# Reading a nanobody interface: mutations against a DsrE family protein

The target is a DsrE family protein from Limnobacter, possibly a single domain of it, and the binder is a 126-residue nanobody. The structures and binding effects described here are plausible computed estimates, and none has been measured.

Target sequence: MNVIRVIFHVSDADKWPVALANVQNLLHAASDASSDVHLLANSGAVAFLNQASNQEQLQRMRNLTELGAQFLVCANSLKGHGISQDEVPEWMTIVPVGVLTLIDRQSQGFAYIKP

Starting nanobody: QVQLVESGGGLVQAGGSLRLSCAASGNISSFYRMGWYRQTPGSQRELVATILISPSGSAGNTNYVDSVKGRFTISGDNAKNTVYLQMSSLKPEDTAVYYCNLRVFPKYESGENNYWGQGTQVTVSS

Predicted complex (target, then binder):
């Protein structure tokens, strides 16, 4: 079985439902294989952290992390939305510059998917 | 850097049991996922079992490939940075090299996050 390496780029908050569904389907299809599934949130996608009604989305994201997905959040985007890094869940990873992370993952052979 | 050391492999008759251990050296202060994969010659590694572990050491969700459900159990001992794979009702089809895997989910990205052990052979004779 092939190792799947992919980074999903979410830059708009309204794309989270489709992005999370795609990741869930991918992890299910690859359940018997090693995989590197990352999601990078930048720009407006980080705004979900400010929403009072984000618990269902956070629970879904936590479930995907438990299945091996890695959530990455751009520090510059957090700053631009007035979100403290302390407000980011402990199981998410903060990266300094989101677009540099996207470049880095692609240089490592990750497929790029923007839902 | 994290290094993984597997132990507990060996030769066992079908229907028998083995317990694999994987000890992680180094400091892990974040969420991490440990697991076992197995490989036969000419094939790619396949998932066997995984467990997610919090920074406080609480074991979270476990996952198993269908062929081992009910026979294998993964567990963790956070005081020793060690996970175990208890294998029961072993079948000749379980014969493989078993590799420990560790994936770290750090709060701030730094360095390597995905580690593999050197492997331990499990042989189940009929």
């Amino acid at each position: 079985m092939n190792v799947i390496r992919v980074i999903f780029h979410v830059s708009d908050a309204d794309k989270w439902p489709v992005a999370l569904a795609n990741v869930q389907n991918l992890l299910h299809a690859a359940s018997d294989a090693s995989s590197d599934v990352h999601l990078l949130a930048n720009s407006g996608a980080v705004a979900f952290l400010n929403q009072a009604s984000n618990q269902e989305q956070l629970q879904r994201m936590r479930n995907l992390t438990e299945l091996g997905a890695q959530f990455l959040v751009c520090a510059n985007s957090l700053k631009g939305h007035g979100i403290s890094q302390d407000e980011v869940p402990e199981w998410m990873t903060i990266v300094p510059v989101g677009v540099l992370t996207l470049i880095d993952r692609q240089s490592q052979g990750f497929a790029y998917i923007k839902p | 850097q994290v290094q993984l050391v597997e132990s507990g492999g060996g030769l066992v008759q079908a229907g028998g049991s083995l317990r694999l251990s994987c000890a992680a050296s180094g400091n892990i202060s974040s969420f991490y996922r440990m697991g076992w994969y197995r490989q036969t010659p000419g094939s790619q590694r396949e998932l066997v079992a995984t467990i997610l572990i919090s920074p406080s050491g609480s074991a979270g969700n476990t996952n198993y490939v269908d062929s081992v459900k009910g026979r294998f159990t993964i567990s963790g001992d956070n005081a020793k940075n060690t996970v175990y794979l208890q294998m029961s009702s072993l079948k000749p089809e379980d014969t493989a090299v078993y590799y420990c895997n560790l994936r770290v989910f750090p709060k701030y990205e730094s360095g390597e996050n995905n580690y593999w052990g050197q492997g331990t052979q499990v042989t189940v004779s009929s």

Numbering runs sequentially along each chain and follows no antibody scheme.

In the starting design, the binder's CDR3 stretches along the target's strands. Its R103 forms a salt bridge with target D36 and hydrogen-bonds to the backbone of S35. F105 rests on target G68 and Q70, residues 106 to 108 meet target Q85, V88, T93 and I94, and E109 pairs with target R105.

From CDR1, F31 lies against target R62, E90 and W91, and R33 against G68. CDR2's L52 and the framework's N61 meet target E66. Each variant is made from the running best and compared with it.

## F31R

What happens when an arginine replaces this CDR1 phenylalanine?

Result: The modelled interface deteriorates. F31 lies against target R62, E90 and W91, whereas the variant has no reliable placement on the target. Arginine could pair with E90, but it probably suffers from losing the ring and bringing positive charge near R62. The starting design stays the running best.

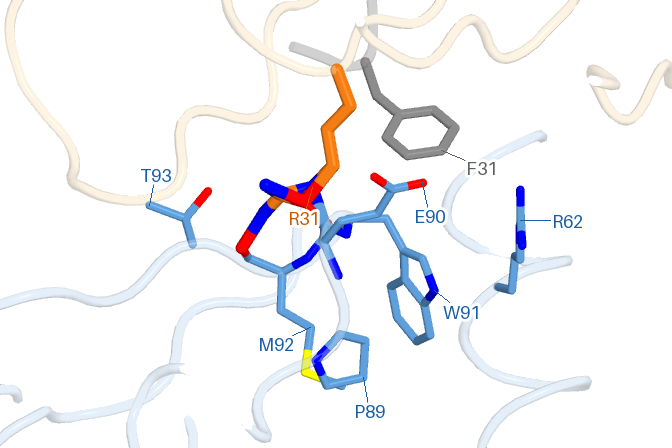
F31R near target R62, E90 and W91, with the old side chain gray, the new one orange and target residues blue. Only one of the repeated predictions is pictured each time, with dashes for its possible hydrogen bonds; only those that persist from model to model count as bonds in the text.

## Y108W + E109M

How do tryptophan and methionine fare at these neighboring CDR3 positions?

Result: Predicted binding is weaker. Y108 hydrogen-bonds to target Q85 and leans on I94, while E109 pairs with target R105. The replacements lack the hydroxyl and the negative charge, and the binder's position becomes uncertain. Either loss could be responsible, and neither mutation is kept.

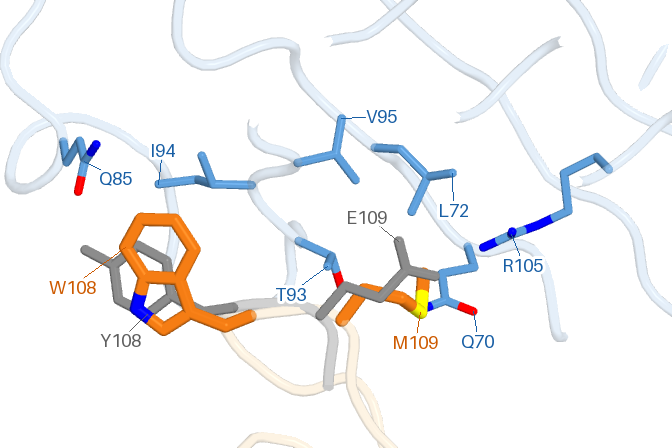
Y108W + E109M near target Q85, I94 and R105.

## R103Q + Y108G

What follows from putting glutamine and glycine into CDR3?

Result: The variant scores far below the running best and is dropped. Glutamine cannot reproduce R103's salt bridge with target D36, and glycine has no side chain to offer target Q85 or I94. No dependable pose emerges, plausibly because the loop loses support at separate points.

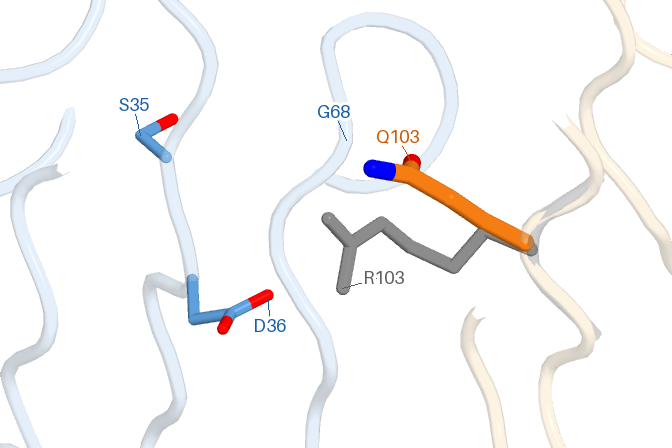
R103Q near target S35 and D36, with the variant laid onto the earlier design's pose.

## R103Y + E109T

Does CDR3 do better or worse with tyrosine and threonine here?

Result: This is expected to be a much weaker binder. The mutations remove the charges that pair with target D36 and R105, and the docking is unresolved. That suggests charge complementarity matters, though the two effects cannot be separated. The starting design remains in place.

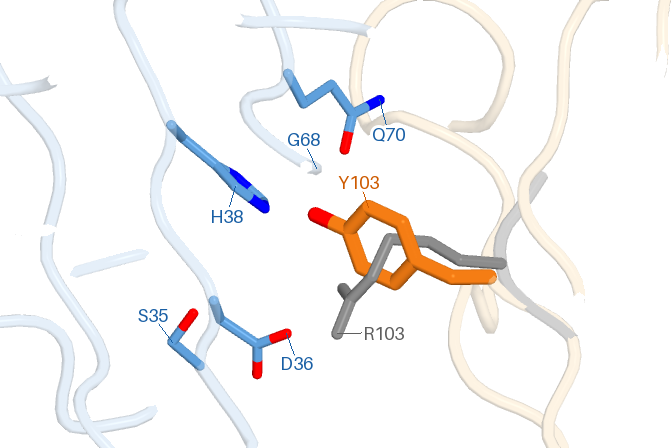
R103Y near target S35, D36 and Q70, with the variant overlaid on the earlier design's pose.

## F31Y + P55Y

What does a tyrosine in each of CDR1 and CDR2 do?

Result: The modelled interface improves, and this variant becomes the running best. Y31 keeps a ring against target E90 and W91 and now hydrogen-bonds to R62. P55 only grazes target E90, and Y55 finds no lasting partner. The contacts point toward Y31, but removing the proline could also reshape CDR2.

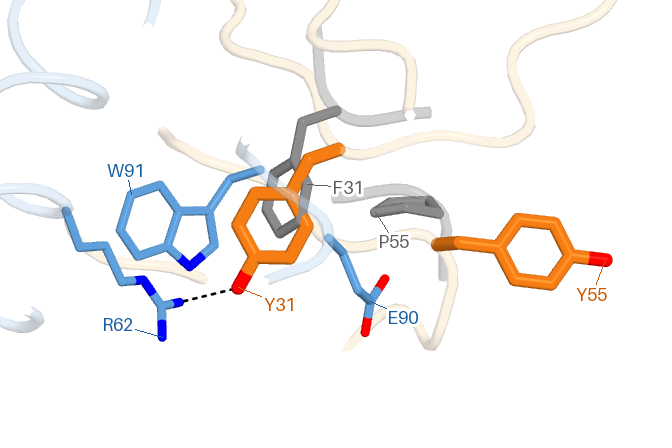
F31Y + P55Y with target R62, E90 and W91.

## T50N

How does asparagine compare with threonine at the start of CDR2?

Result: The mutation is computed to be unfavorable and is not kept. T50 only brushes target E66, whereas N50 hydrogen-bonds to its backbone. Meanwhile, binder R103 loses a hydrogen bond it makes to the backbone of target A33 in the running best. A local gain may come at the price of a shift elsewhere.

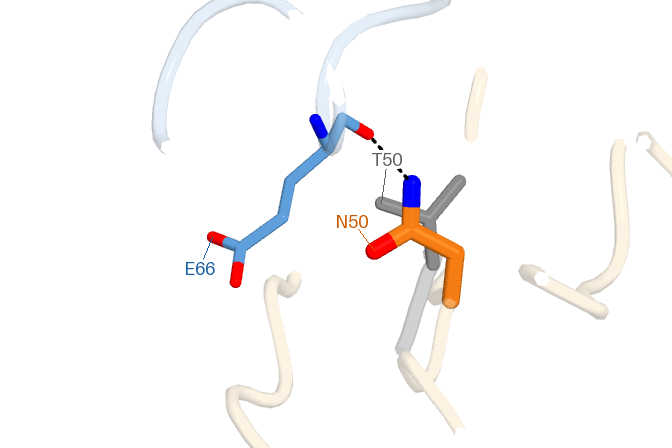
T50N beside target E66.

## P106Y

What changes when this CDR3 proline becomes tyrosine?

Result: Predicted binding weakens, so proline stays. Both residues hydrogen-bond through their backbone to target T93. However, the bonds from binder Q44 to target S31 and from binder R103 to target A33 disappear. Proline's rigidity may help set the loop's shape, and with it the angle of the whole binder.

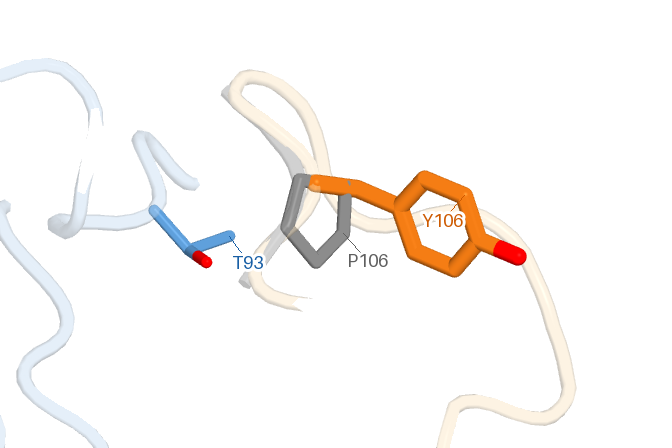
P106Y beside target T93.

## L52F + K107R

What comes of larger side chains at these CDR2 and CDR3 positions?

Result: The variant scores far above the running best and takes its place. L52 rests on target E66 alone, while F52 spreads across R62, T65 and E66 on the helix. R107 retains lysine's contacts with target Q85 and I94, adds hydrogen bonds to the backbone of V88 and P89, and presses against V88. Arginine's broad guanidinium group is well suited to a cluster of backbone carbonyls.

Elsewhere, binder R45, F105 and W116 gain contacts with target A33, G68 and S34, respectively, while binder Y31 and R103 lose their bonds to target R62 and A33. Both mutations look useful, but their shares are unknown.

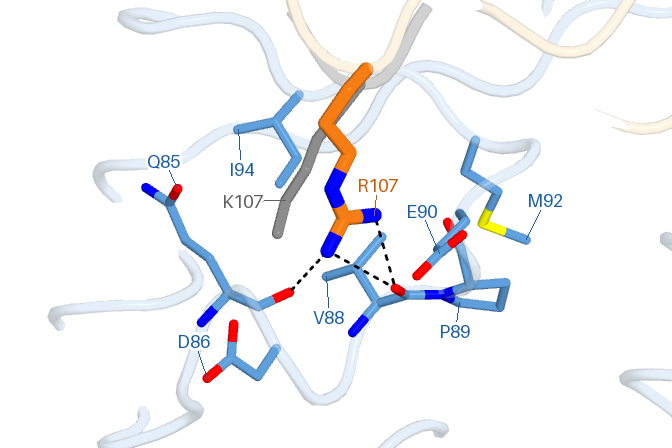
K107R near target Q85, V88, P89 and I94.

## F105I

How does a branched aliphatic side chain compare with this CDR3 ring?

Result: The modelled interface deteriorates, and F105 is retained. Phenylalanine covers target T65, G68 and Q70, but isoleucine only skims T65, W91 and T93. Binder R33 also loses contacts with target E66 and L67, and R45 its bond to target A33. The flat ring probably fits this surface better.

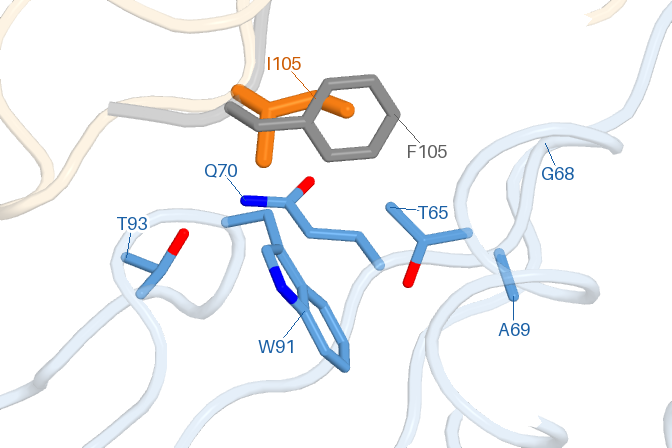
F105I among target T65, G68, Q70, W91 and T93.

## R33F + F52N

What if CDR1 gains a phenylalanine while CDR2 gives one up?

Result: The pair is computed to be strongly unfavorable and is discarded. R33 hydrogen-bonds to the backbone of target E66 and L67 and lies on L67 and G68, whereas F33 just rests on E66. N52 hydrogen-bonds to E66 but gives up F52's broad coverage of the helix. Binder R45 also loses its bond to target A33. Reduced packing is a likely cause, though neither mutation is isolated.

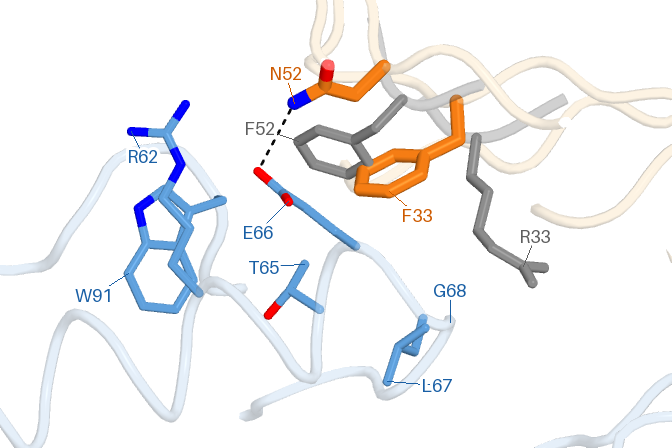
R33F + F52N near target R62, T65, E66, L67 and G68.

## Y31L + R107K

How does the design respond to leucine in CDR1 and lysine back in CDR3?

Result: It is expected to be a weaker binder, so the running best stands. L31 still meets target E90 and W91. K107 lacks arginine's bond to target P89 and its packing against V88, while binder F105 and N113 lose contacts with target G68 and Q70. This fits a preference for arginine, although losing the ring at 31 may contribute.

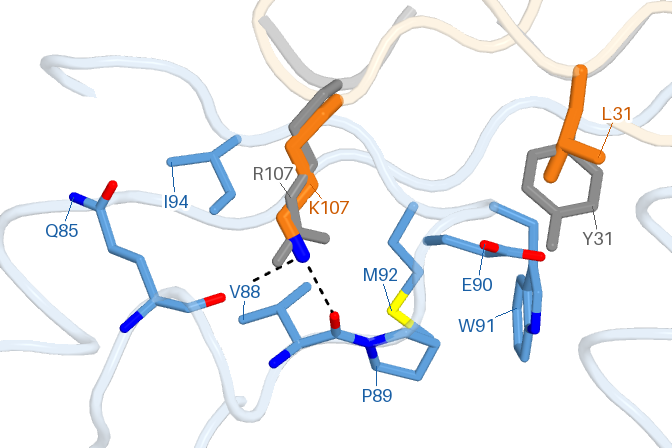
Y31L + R107K near target V88, P89, E90, W91 and I94.

## F52L + P106S

What happens with leucine back in CDR2 and serine in CDR3?

Result: Predicted binding is much weaker, and both mutations are dropped. F52 covers the target's helix and P106 bonds to target T93, but the variant settles into no trustworthy pose. Smaller packing area and a more flexible CDR3 may compound each other.

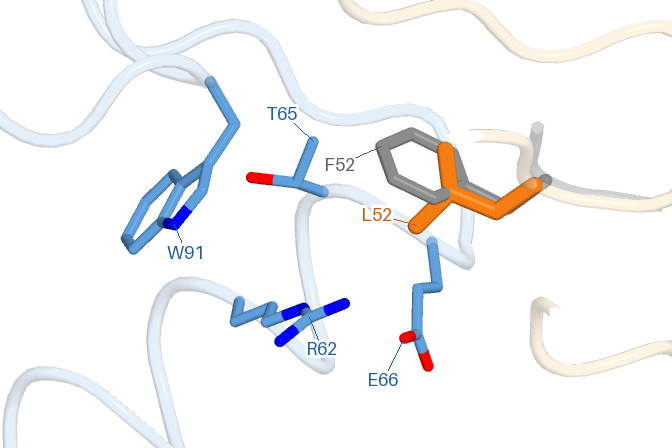
F52L near target R62, T65 and E66.

## R33L

What is the effect of exchanging this CDR1 arginine for leucine?

Result: The modelled interface improves, making this the running best. R33's hydrogen bonds to the backbone of target E66 and L67 vanish, and L33 only lightly touches these residues and G68. Binder R45 also loses its bond to target A33. The contacts do not explain the gain. Perhaps confining a long, charged side chain here costs more than its bonds repay.

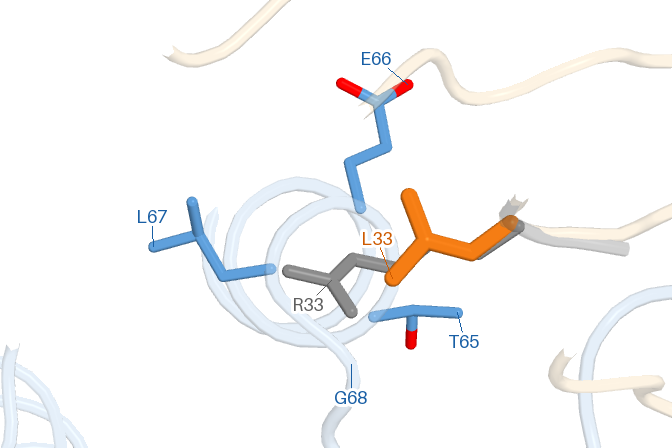
R33L near target E66, L67 and G68.

## S56D + F105I

How does an aspartate in CDR2 combine with isoleucine in CDR3?

Result: The variant scores below the running best and is set aside. Neither serine nor aspartate at 56 holds a contact with the target. I105 leans on target W91 in place of F105's partners T65 and Q70, and binder E109 loses its packing on target T93. Given its earlier showing alone, F105I is the likelier cause.

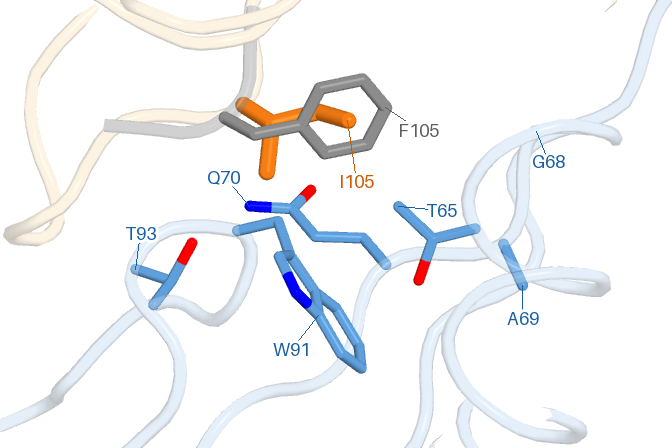
F105I near target T65, Q70 and W91.

## S54N + V104L

What do these modest substitutions in CDR2 and CDR3 change?

Result: Predicted binding is about the same, and the running best is unchanged. S54 has no stable target contact, and N54 merely grazes target R62. V104 hydrogen-bonds through its backbone to target Q70, which L104 touches only faintly. Neither side chain seems to carry much of the interface.

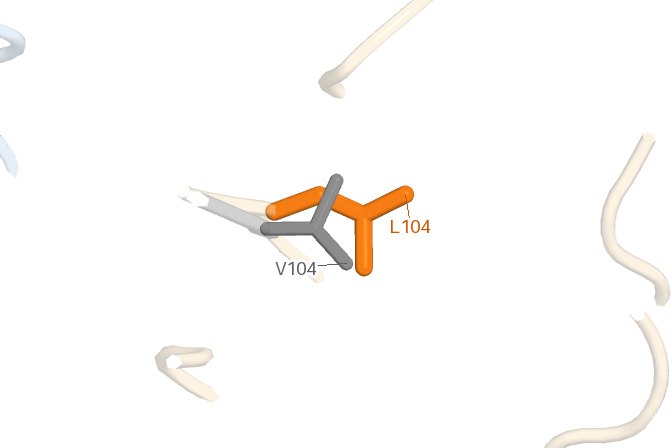
Close-up of V104L, with no target residue near enough to be drawn.

## S54N + F105I

What happens when the same CDR2 asparagine accompanies isoleucine at 105?

Result: The combination is computed to be unfavorable and is not adopted. N54 makes no sustained contact, and I105 again trades target T65 and Q70 for W91. Binder R107 and E109 lose their packing on target I94 and T93, suggesting that the change at 105 unsettles the loop beyond it.

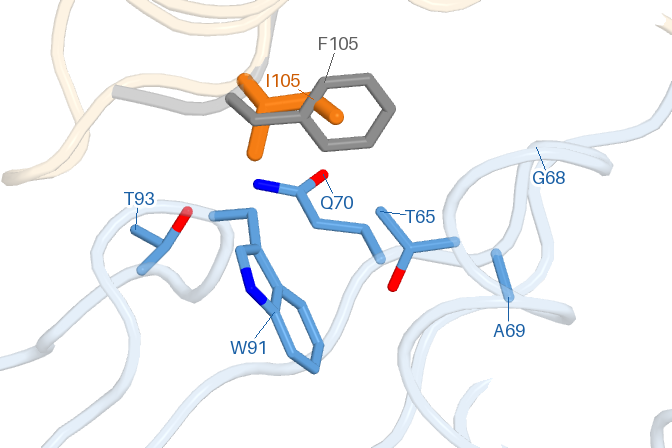
F105I with target T65, Q70, W91 and T93.

## F105I + G111E

How does isoleucine at 105 fare with a glutamate further along CDR3?

Result: The modelled interface deteriorates, and the pair is dropped. Position 111 has no steady target partner before or after, while I105 again shifts to target W91. Binder R107, E109 and W116 lose packing on target I94, T93 and S34. E109 also comes close to target D104, where like charges may repel.

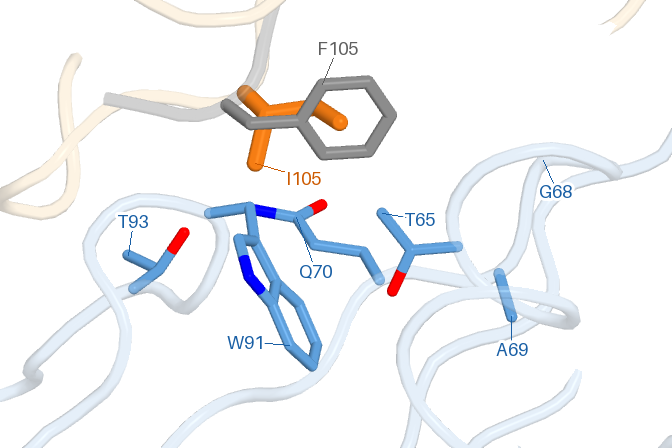
F105I beside target T65, G68, Q70 and W91.

## R107G + N113Y

What do glycine and tyrosine do at these CDR3 positions?

Result: The variant scores far below the running best and is not kept. Glycine removes the side chain that bonds to the backbone of target Q85, V88 and P89, while tyrosine adds bulk where N113 meets target Q70. The binder can no longer be placed with confidence. Losing R107 is a plausible cause, but N113Y may share responsibility.

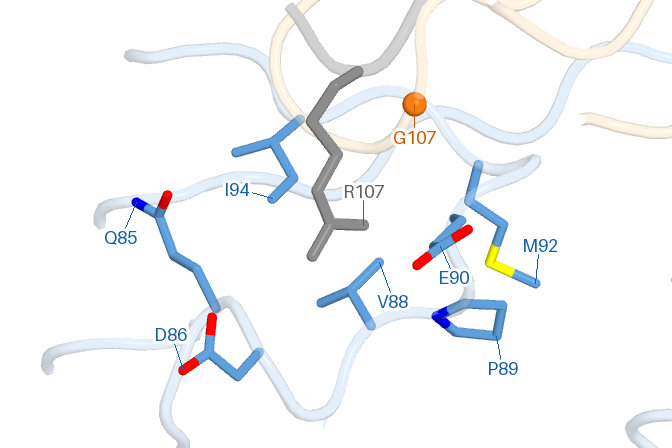
R107G near target Q85, V88, P89 and I94, with the variant laid onto the earlier design's pose.

## The overall best design

The best design carries F31Y + R33L + L52F + P55Y + K107R. Its interface is confidently modelled, and its predicted binding is much stronger than the starting design's.

Final nanobody: QVQLVESGGGLVQAGGSLRLSCAASGNISSYYLMGWYRQTPGSQRELVATIFISYSGSAGNTNYVDSVKGRFTISGDNAKNTVYLQMSSLKPEDTAVYYCNLRVFPRYESGENNYWGQGTQVTVSS

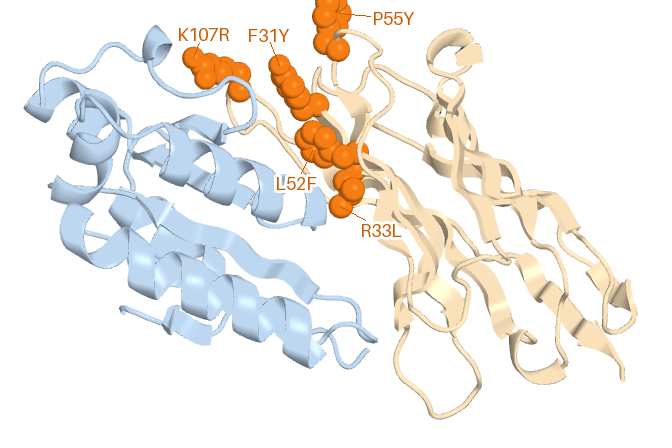
The whole final complex, with the target pale blue, the binder pale orange and side chains that differ from the start shown as orange spheres.

## What this target wants

The predictions favor a CDR3 that matches the target's charges and follows its backbone. That means R103 opposite target D36, E109 opposite target R105, and arginine at 107 for the backbone of target Q85, V88 and P89. Y108 adds a hydroxyl for target Q85 and a ring for I94. These preferences rest on paired mutations. Single mutations more directly support phenylalanine at 105, over target T65 and Q70, and proline at 106, beside target T93.

Around this loop, the predictions favor aromatic packing, with F52 on the target's R62, T65 and E66 and Y31 against its E90 and W91. Leucine is preferred to arginine at 33, and framework residues add support, including N61 at target E66 and W116 at target S34.

The changes to avoid, on this computed evidence, are arginine at 31, asparagine at 50, isoleucine at 105, tyrosine at 106, and stripping CDR3 of its charged or aromatic side chains. An added hydrogen bond does not by itself make a design score better here, so each mutation is best judged by how the whole interface responds.